# Substitutions in a minibinder against a quorum-sensing-regulated virulence factor

The target is a quorum-sensing-regulated virulence factor from unclassified Caudoviricetes.

Target sequence: MALCKYSLKDKMLIGKYKHHTIQDAIDINPSYVDWLRVHAKNNFEIDEIAEAYLVDRLALFAISNMNKHLNNKNIKYKKK

Starting binder: MSKIIKKLKKKFEKLLKKEGFSDKQIKRGAKFFELAAEGYVKNNPHIANDEEVLTRLMMALFKVVKRELKSQ

Computed backbone of the complex, before any changes:
Amino acid sequence: MALCKYSLKDKMLIGKYKHHTIQDAIDINPSYVDWLRVHAKNNFEIDEIAEAYLVDRLALFAISNMNKHLNNKNIKYKKK
Amino acid sequence: MSKIIKKLKKKFEKLLKKEGFSDKQIKRGAKFFELAAEGYVKNNPHIANDEEVLTRLMMALFKVVKRELKSQ
Repeated sequence: MALCKYSLKDKMLIGKYKHHTIQDAIDINPSYVDWLRVHAKNNFEIDEIAEAYLVDRLALFAISNMNKHLNNKNIKYKKK
Repeated sequence: MSKIIKKLKKKFEKLLKKEGFSDKQIKRGAKFFELAAEGYVKNNPHIANDEEVLTRLMMALFKVVKRELKSQ
């Protein structure tokens, strides 16, 4: 039964980013949206386009956090 | 490094090996995954023990690493 399948332009009906579009929520905090998808899956299902967008943003978010973490520790990452 | 990230790092290495990358490429890609996953968990501690969510992160990062290694 397909109760609700969100597209990027649909607004969040629940949670932290209620009244924001799915795309906005993913842009701000993709880890939260992914967590919602896993743990609230009976009430939060996204379409294939939104899923692909989420996956891409998860990777970018993790890379950004990694770089910030390394810089905050004043640790120089040496690749050479 | 968490027990789950260590487990997924091994899976990440197997995925890279299956794609035919060299041992050096596999080591670099797996280290990249490890650092990214540790940063992700640090900023999202509630998922530190959530293997399902971390596996989804692994697959997202695999897509990026595969593209980067092929561009070299």

All structures and binding outcomes here are computed, and none has been tested by experiment.

## N43W

Binder N43, in helix 2, touches target N65 and hydrogen-bonds to it. With tryptophan here, computed binding goes up, and the mutant becomes the parent. W43 gives up the hydrogen bond but lies against target N65 and K68, so its broad ring probably repays the loss by covering more surface.

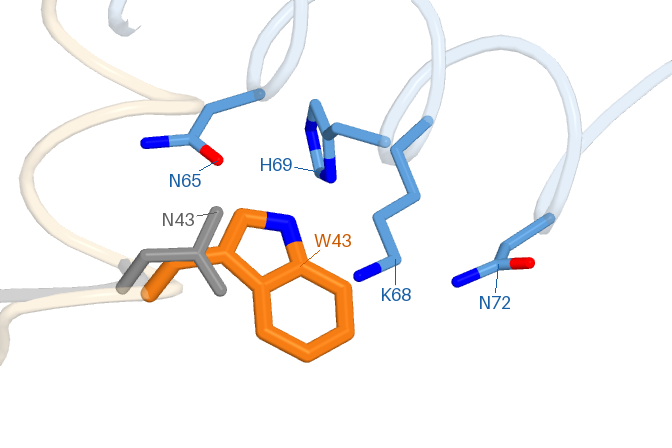
N43W beside target N65, K68 and H69, with the old side chain gray, the new one orange and target residues blue. Only one of the repeated predictions is pictured each time, with dashes for its possible hydrogen bonds; the text counts only contacts that most of the models share.

## Y40K/N44D/R56N/L61I

Binder Y40 rests against target S31, L58, F61 and A62, while N44 hydrogen-bonds to target S31. In helix 3, R56 forms salt bridges with target D34 and E51, and L61 touches target A59. Predicted affinity is far lower, and the parent stays. The mutant cannot be placed reliably on the target. Losing both the aromatic ring and the salt bridges is a plausible cause, though no substitution is isolated.

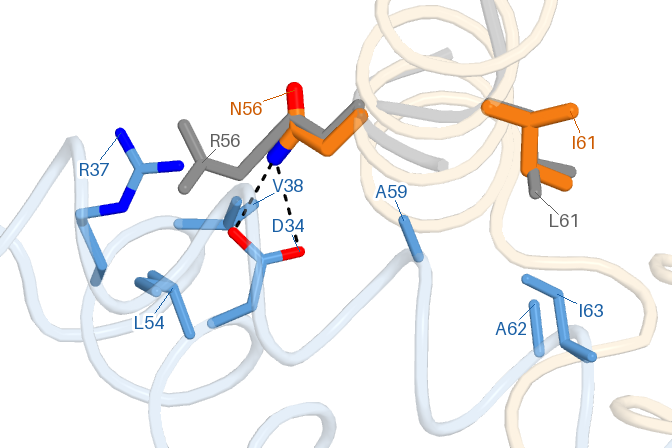
R56N and L61I near target D34, R37, A59 and I63.

## E52Q/V53I

Binder E52 and V53, early in helix 3, both contact target V38. The mutant comes out ahead in the prediction and is carried forward. Both new residues keep that contact, and I53 also reaches target D34. A longer hydrophobic side chain may fill the space better, and neutral glutamine may be more comfortable near the target's acidic residues.

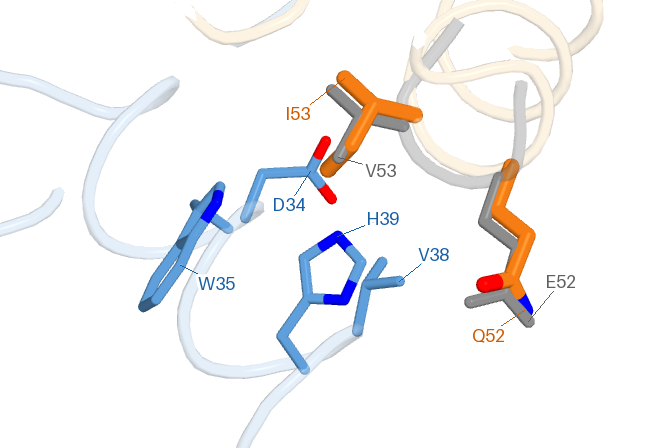
V53I and E52Q beside target D34, W35 and V38.

## K11E/N44E/I47F

Binder K11, in helix 1, has no lasting target contact. In the loop between helices 2 and 3, N44 hydrogen-bonds to target S31 and I47 grazes target W35. Computed binding goes up, and all three substitutions are kept. E11 stays off the interface and E44 only brushes target S31, but F47 settles against target W35. This aromatic pairing is the likeliest benefit, although it is not tested alone.

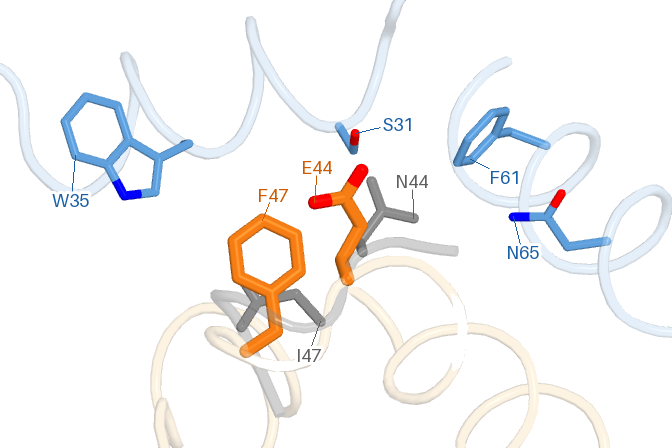
N44E and I47F near target S31, W35 and F61.

## Y40T/E44L/A60V/L61R

Binder Y40 covers the target patch around F61 and A62, and E44 skims target S31. Binder A60 and L61 meet target V55 and A59, respectively. The mutant falls far behind in the prediction and is dropped. Its position on the target is uncertain. Threonine probably cannot span the tyrosine's patch, and arginine brings charge to a nonpolar contact.

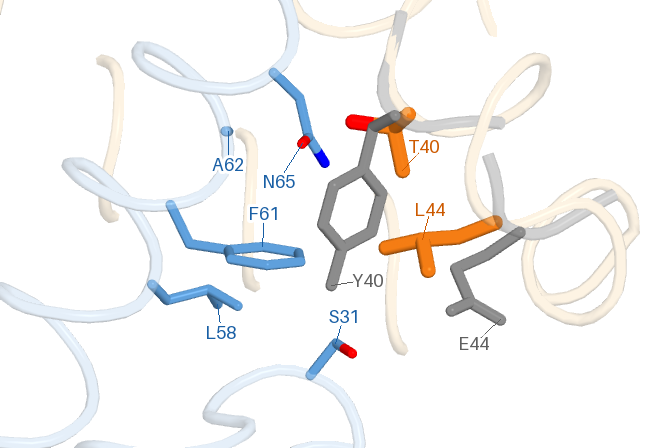
Y40T and E44L, overlaid on the parent's pose, near target S31, L58, F61 and A62.

## A36F/A60W/L61T

Binder A36 sits against target M66, A60 against target V55, and L61 against target A59. Computed binding goes down sharply, so the parent is retained. No dependable complex emerges. Large rings in place of alanines may hold the helices apart, while threonine offers less hydrophobic surface than leucine.

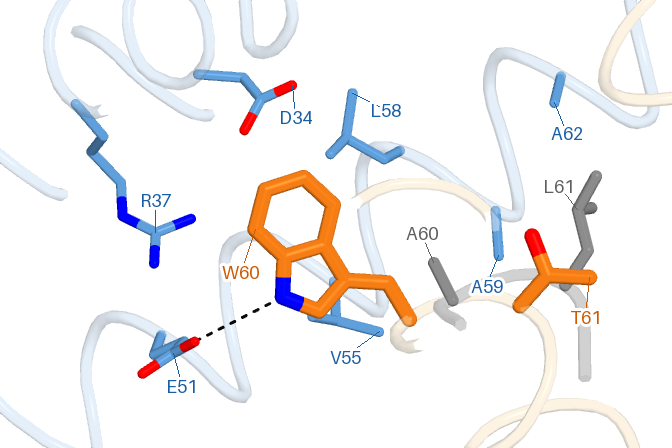
A60W and L61T facing target V55, L58 and A59.

## L61D

This mutant changes only binder L61, the partner of target A59. Predicted affinity is much lower, and the substitution is discarded. The model finds no convincing binding arrangement. Burying a carboxylate against a methyl group would cost hydration with no compensating interaction. Since this change suffices to disrupt the modelled complex, position 61 may also have contributed in the earlier mutants that altered it.

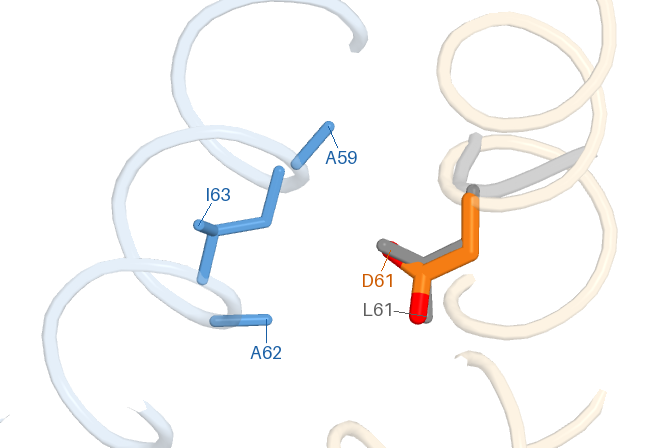
L61D, overlaid on the parent's pose, near target A59, A62 and I63.

## F32K/I53L

Binder F32, in helix 2, lies against target I63 and M66, and I53 now touches target D34, W35 and V38. The mutant comes out behind in the prediction, leaving the parent in place. L53 keeps the same partners, whereas K32 holds target M66 but loses I63. That points to the missing ring, as lysine is a thin, charged cover for a hydrophobic patch.

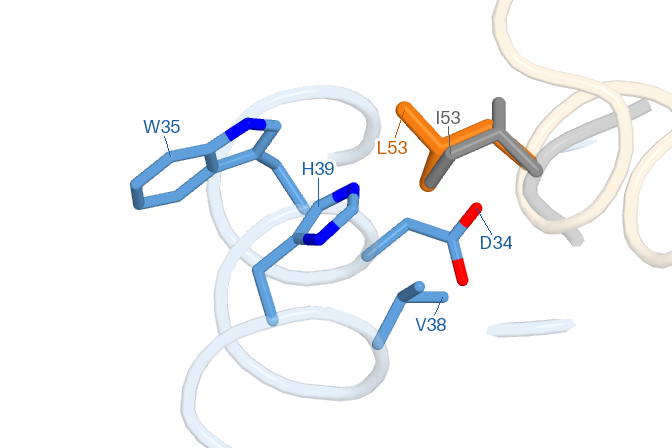
I53L beside target D34, W35 and V38.

## F32M/F47N

Binder F32 contacts target I63 and M66, and F47 contacts target W35. Computed binding drops steeply, and neither substitution is kept. M32 merely grazes target M66, and N47 scarcely reaches target W35. Binder Y40 also loses target A62, and new contacts elsewhere, including a hydrogen bond from binder E38 to target H69, do not compensate. Removing rings at separate parts of the interface probably loosens the whole fit.

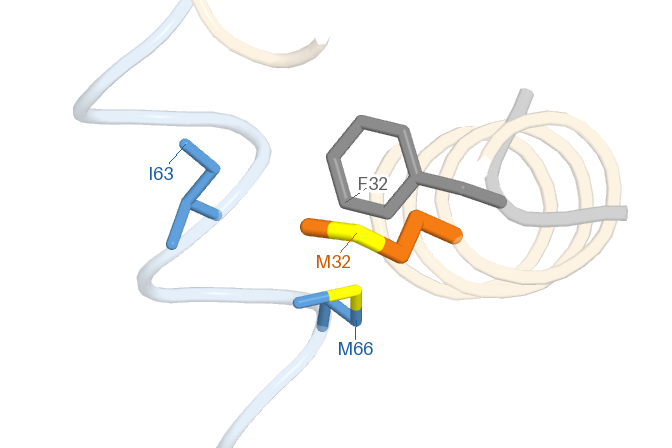
F32M beside target I63 and M66.

## G39A/W43A

In helix 2, binder G39 makes no steady contact, and W43 leans on target N65. Predicted affinity is higher, and this mutant becomes the parent. A39 now meets target N65 and M66, while A43 touches target F61. Alanine stabilizes a helix better than glycine, and the pair may let helix 2 seat more snugly. Tryptophan's earlier advantage over asparagine therefore does not make bulk a requirement at 43.

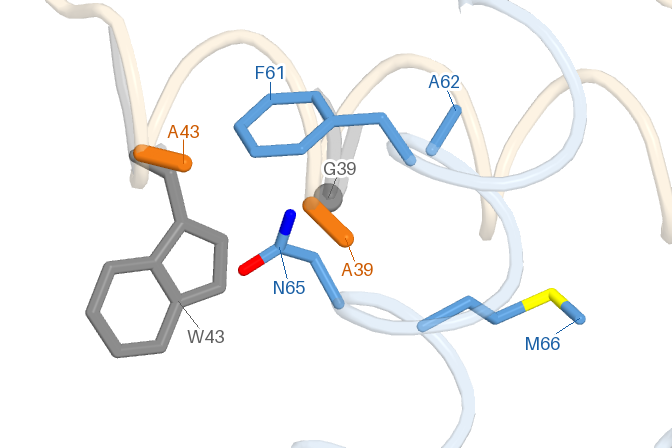
G39A and W43A near target F61, N65 and M66.

## A30G/V41L/V65A/L69F

Binder A30 and V41 lie in helix 2, and V65 and L69 in helix 3, all without persistent target contacts. Computed binding goes up, and the set is carried forward. The new residues also stay off the target, but binder V64 gains a contact with target I63. A shift in the binder's internal packing is possible, though the contacts do not establish the cause.

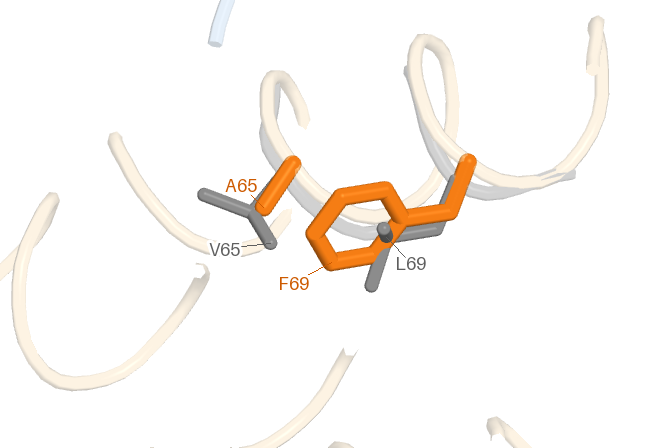
V65A and L69F, with no target residue close enough to be drawn.

## F32A/Y40E/R56Y/A60L

Binder F32 covers target I63 and M66, while Y40 hydrogen-bonds to target S31 and touches F61 and A62. Binder R56 pairs with target D34 and E51, and A60 meets target V55. The mutant comes out far behind in the prediction and is set aside. It has no well-defined bound position. Lost rings, lost charge pairing and crowding at 60 could each contribute.

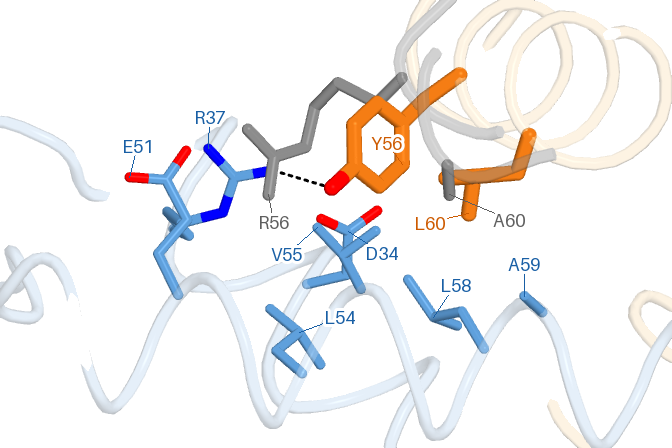
R56Y and A60L near target D34, E51 and V55.

## F47Y/D50E/L57E/E68Q

In the binder's loop, F47 touches target W35 and D50 hydrogen-bonds to target H39. In helix 3, L57 brushes target L58 and A62, and E68 contacts target K79. Predicted affinity is far lower, so the parent stands. The complex cannot be modelled with confidence. L57E is the most drastic change, putting charge beside nonpolar target residues, but the milder substitutions are not cleared.

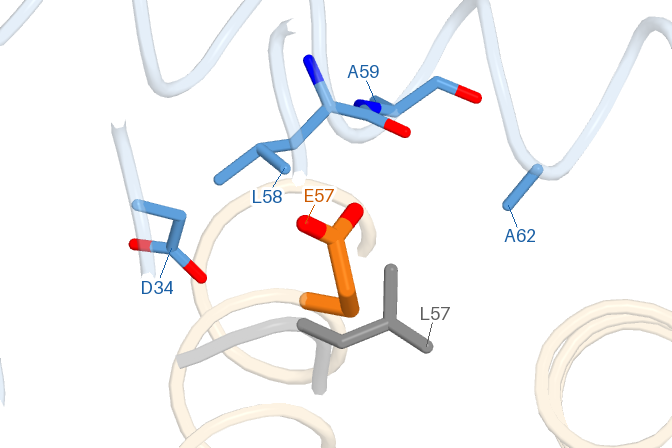
L57E, overlaid on the parent's pose, near target L58, A59 and A62.

## K31N/K63R

Binder K31 has no regular target partner, and K63, in helix 3, forms a salt bridge with target D56. Computed binding is essentially unchanged, and the parent is kept. N31 stays clear of the target, while R63 preserves the salt bridge and adds a contact with target V55. Either positive side chain appears to serve here.

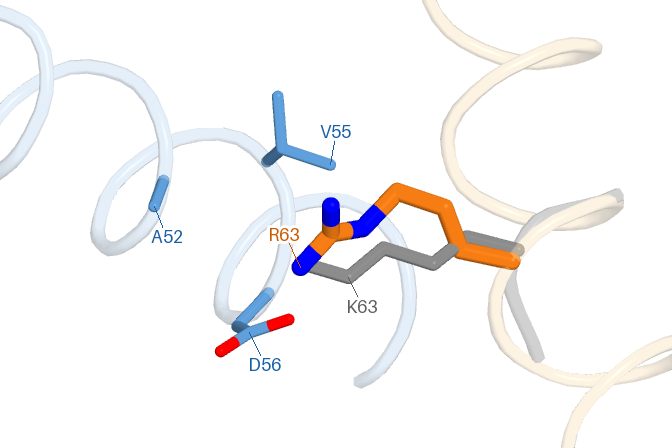
K63R beside target A52, V55 and D56.

## F32V/R56M

Binder F32 rests on target I63 and M66, while R56 touches target V38 and bridges to D34 and E51. Computed binding goes down by a wide margin, and the mutant is not adopted. No reliable pose is found. Valine lacks the ring's reach, and methionine, although long, cannot pair with the acids, so both sites are probably weakened.

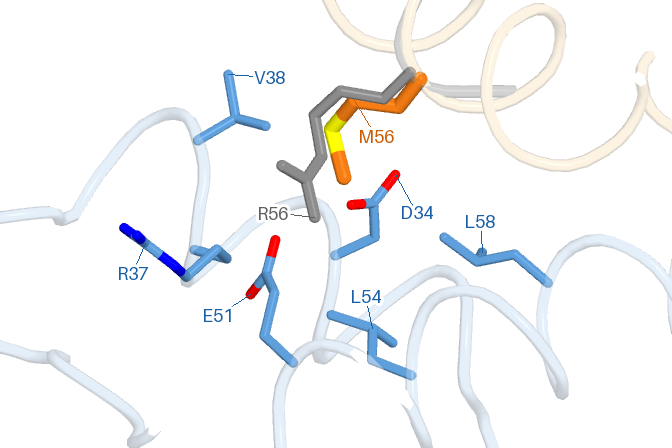
R56M, overlaid on the parent's pose, near target D34, V38 and E51.

## F32A

Here binder F32, the partner of target I63 and M66, is changed alone. Predicted affinity is lower, and the parent remains. A32 loses both partners and touches target K79 instead, and binder V64 parts from target I63. New contacts, including a salt bridge from binder R67 to target D56, do not make up the difference. The ring evidently matters, but a complex still forms in the model, suggesting that the greater damage in F32A/Y40E/R56Y/A60L involves the other substitutions.

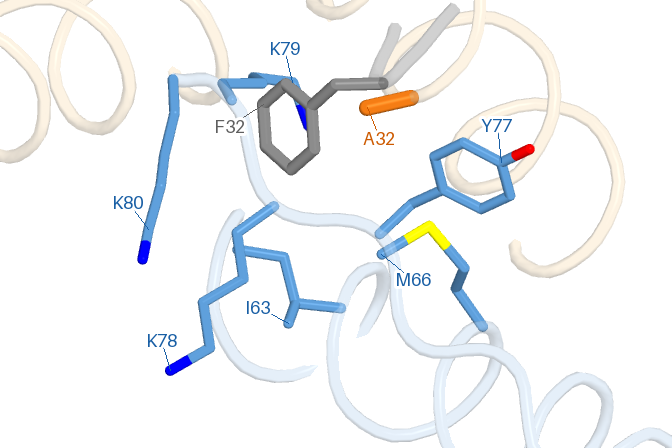
F32A near target I63, M66 and K79.

## The resulting design

The best design is the parent established by A30G/V41L/V65A/L69F. Its predicted affinity is far higher than that of the starting binder, and its interface is modelled with confidence.

Final sequence: MSKIIKKLKKEFEKLLKKEGFSDKQIKRGGKFFELAAEAYLKAEPHFANDEQILTRLMMALFKVAKREFKSQ

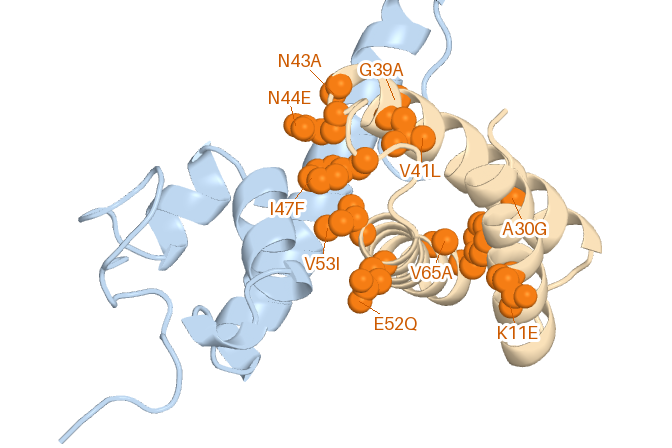
The whole final complex, with the target pale blue, the binder pale orange and side chains that differ from the start as orange spheres.

## What the target wants

The predictions favor hydrophobic cover of the target helix running from V55 to M66. The clearest evidence supports binder F32 against target I63 and M66, and binder L61 against target A59 and I63, since each is replaced alone at a cost in computed binding. Mutants with several substitutions also support Y40 against target S31, F61 and A62, and small alanines at binder positions 36, 39, 43 and 60.

Around target W35 and V38, the favored binder offers F47, Q52 and I53, with D50 hydrogen-bonding to target H39. The target's acids are met by positive side chains: binder R56 for D34 and E51, and lysine or arginine at binder 63 for D56.

The predictions argue against charge at binder 61 and probably 57, against removing the rings at 32, 40 and 47, against neutralizing 56, and against bulk at 36 or 60. Apart from F32A and L61D, these warnings rest on combined substitutions and are less certain.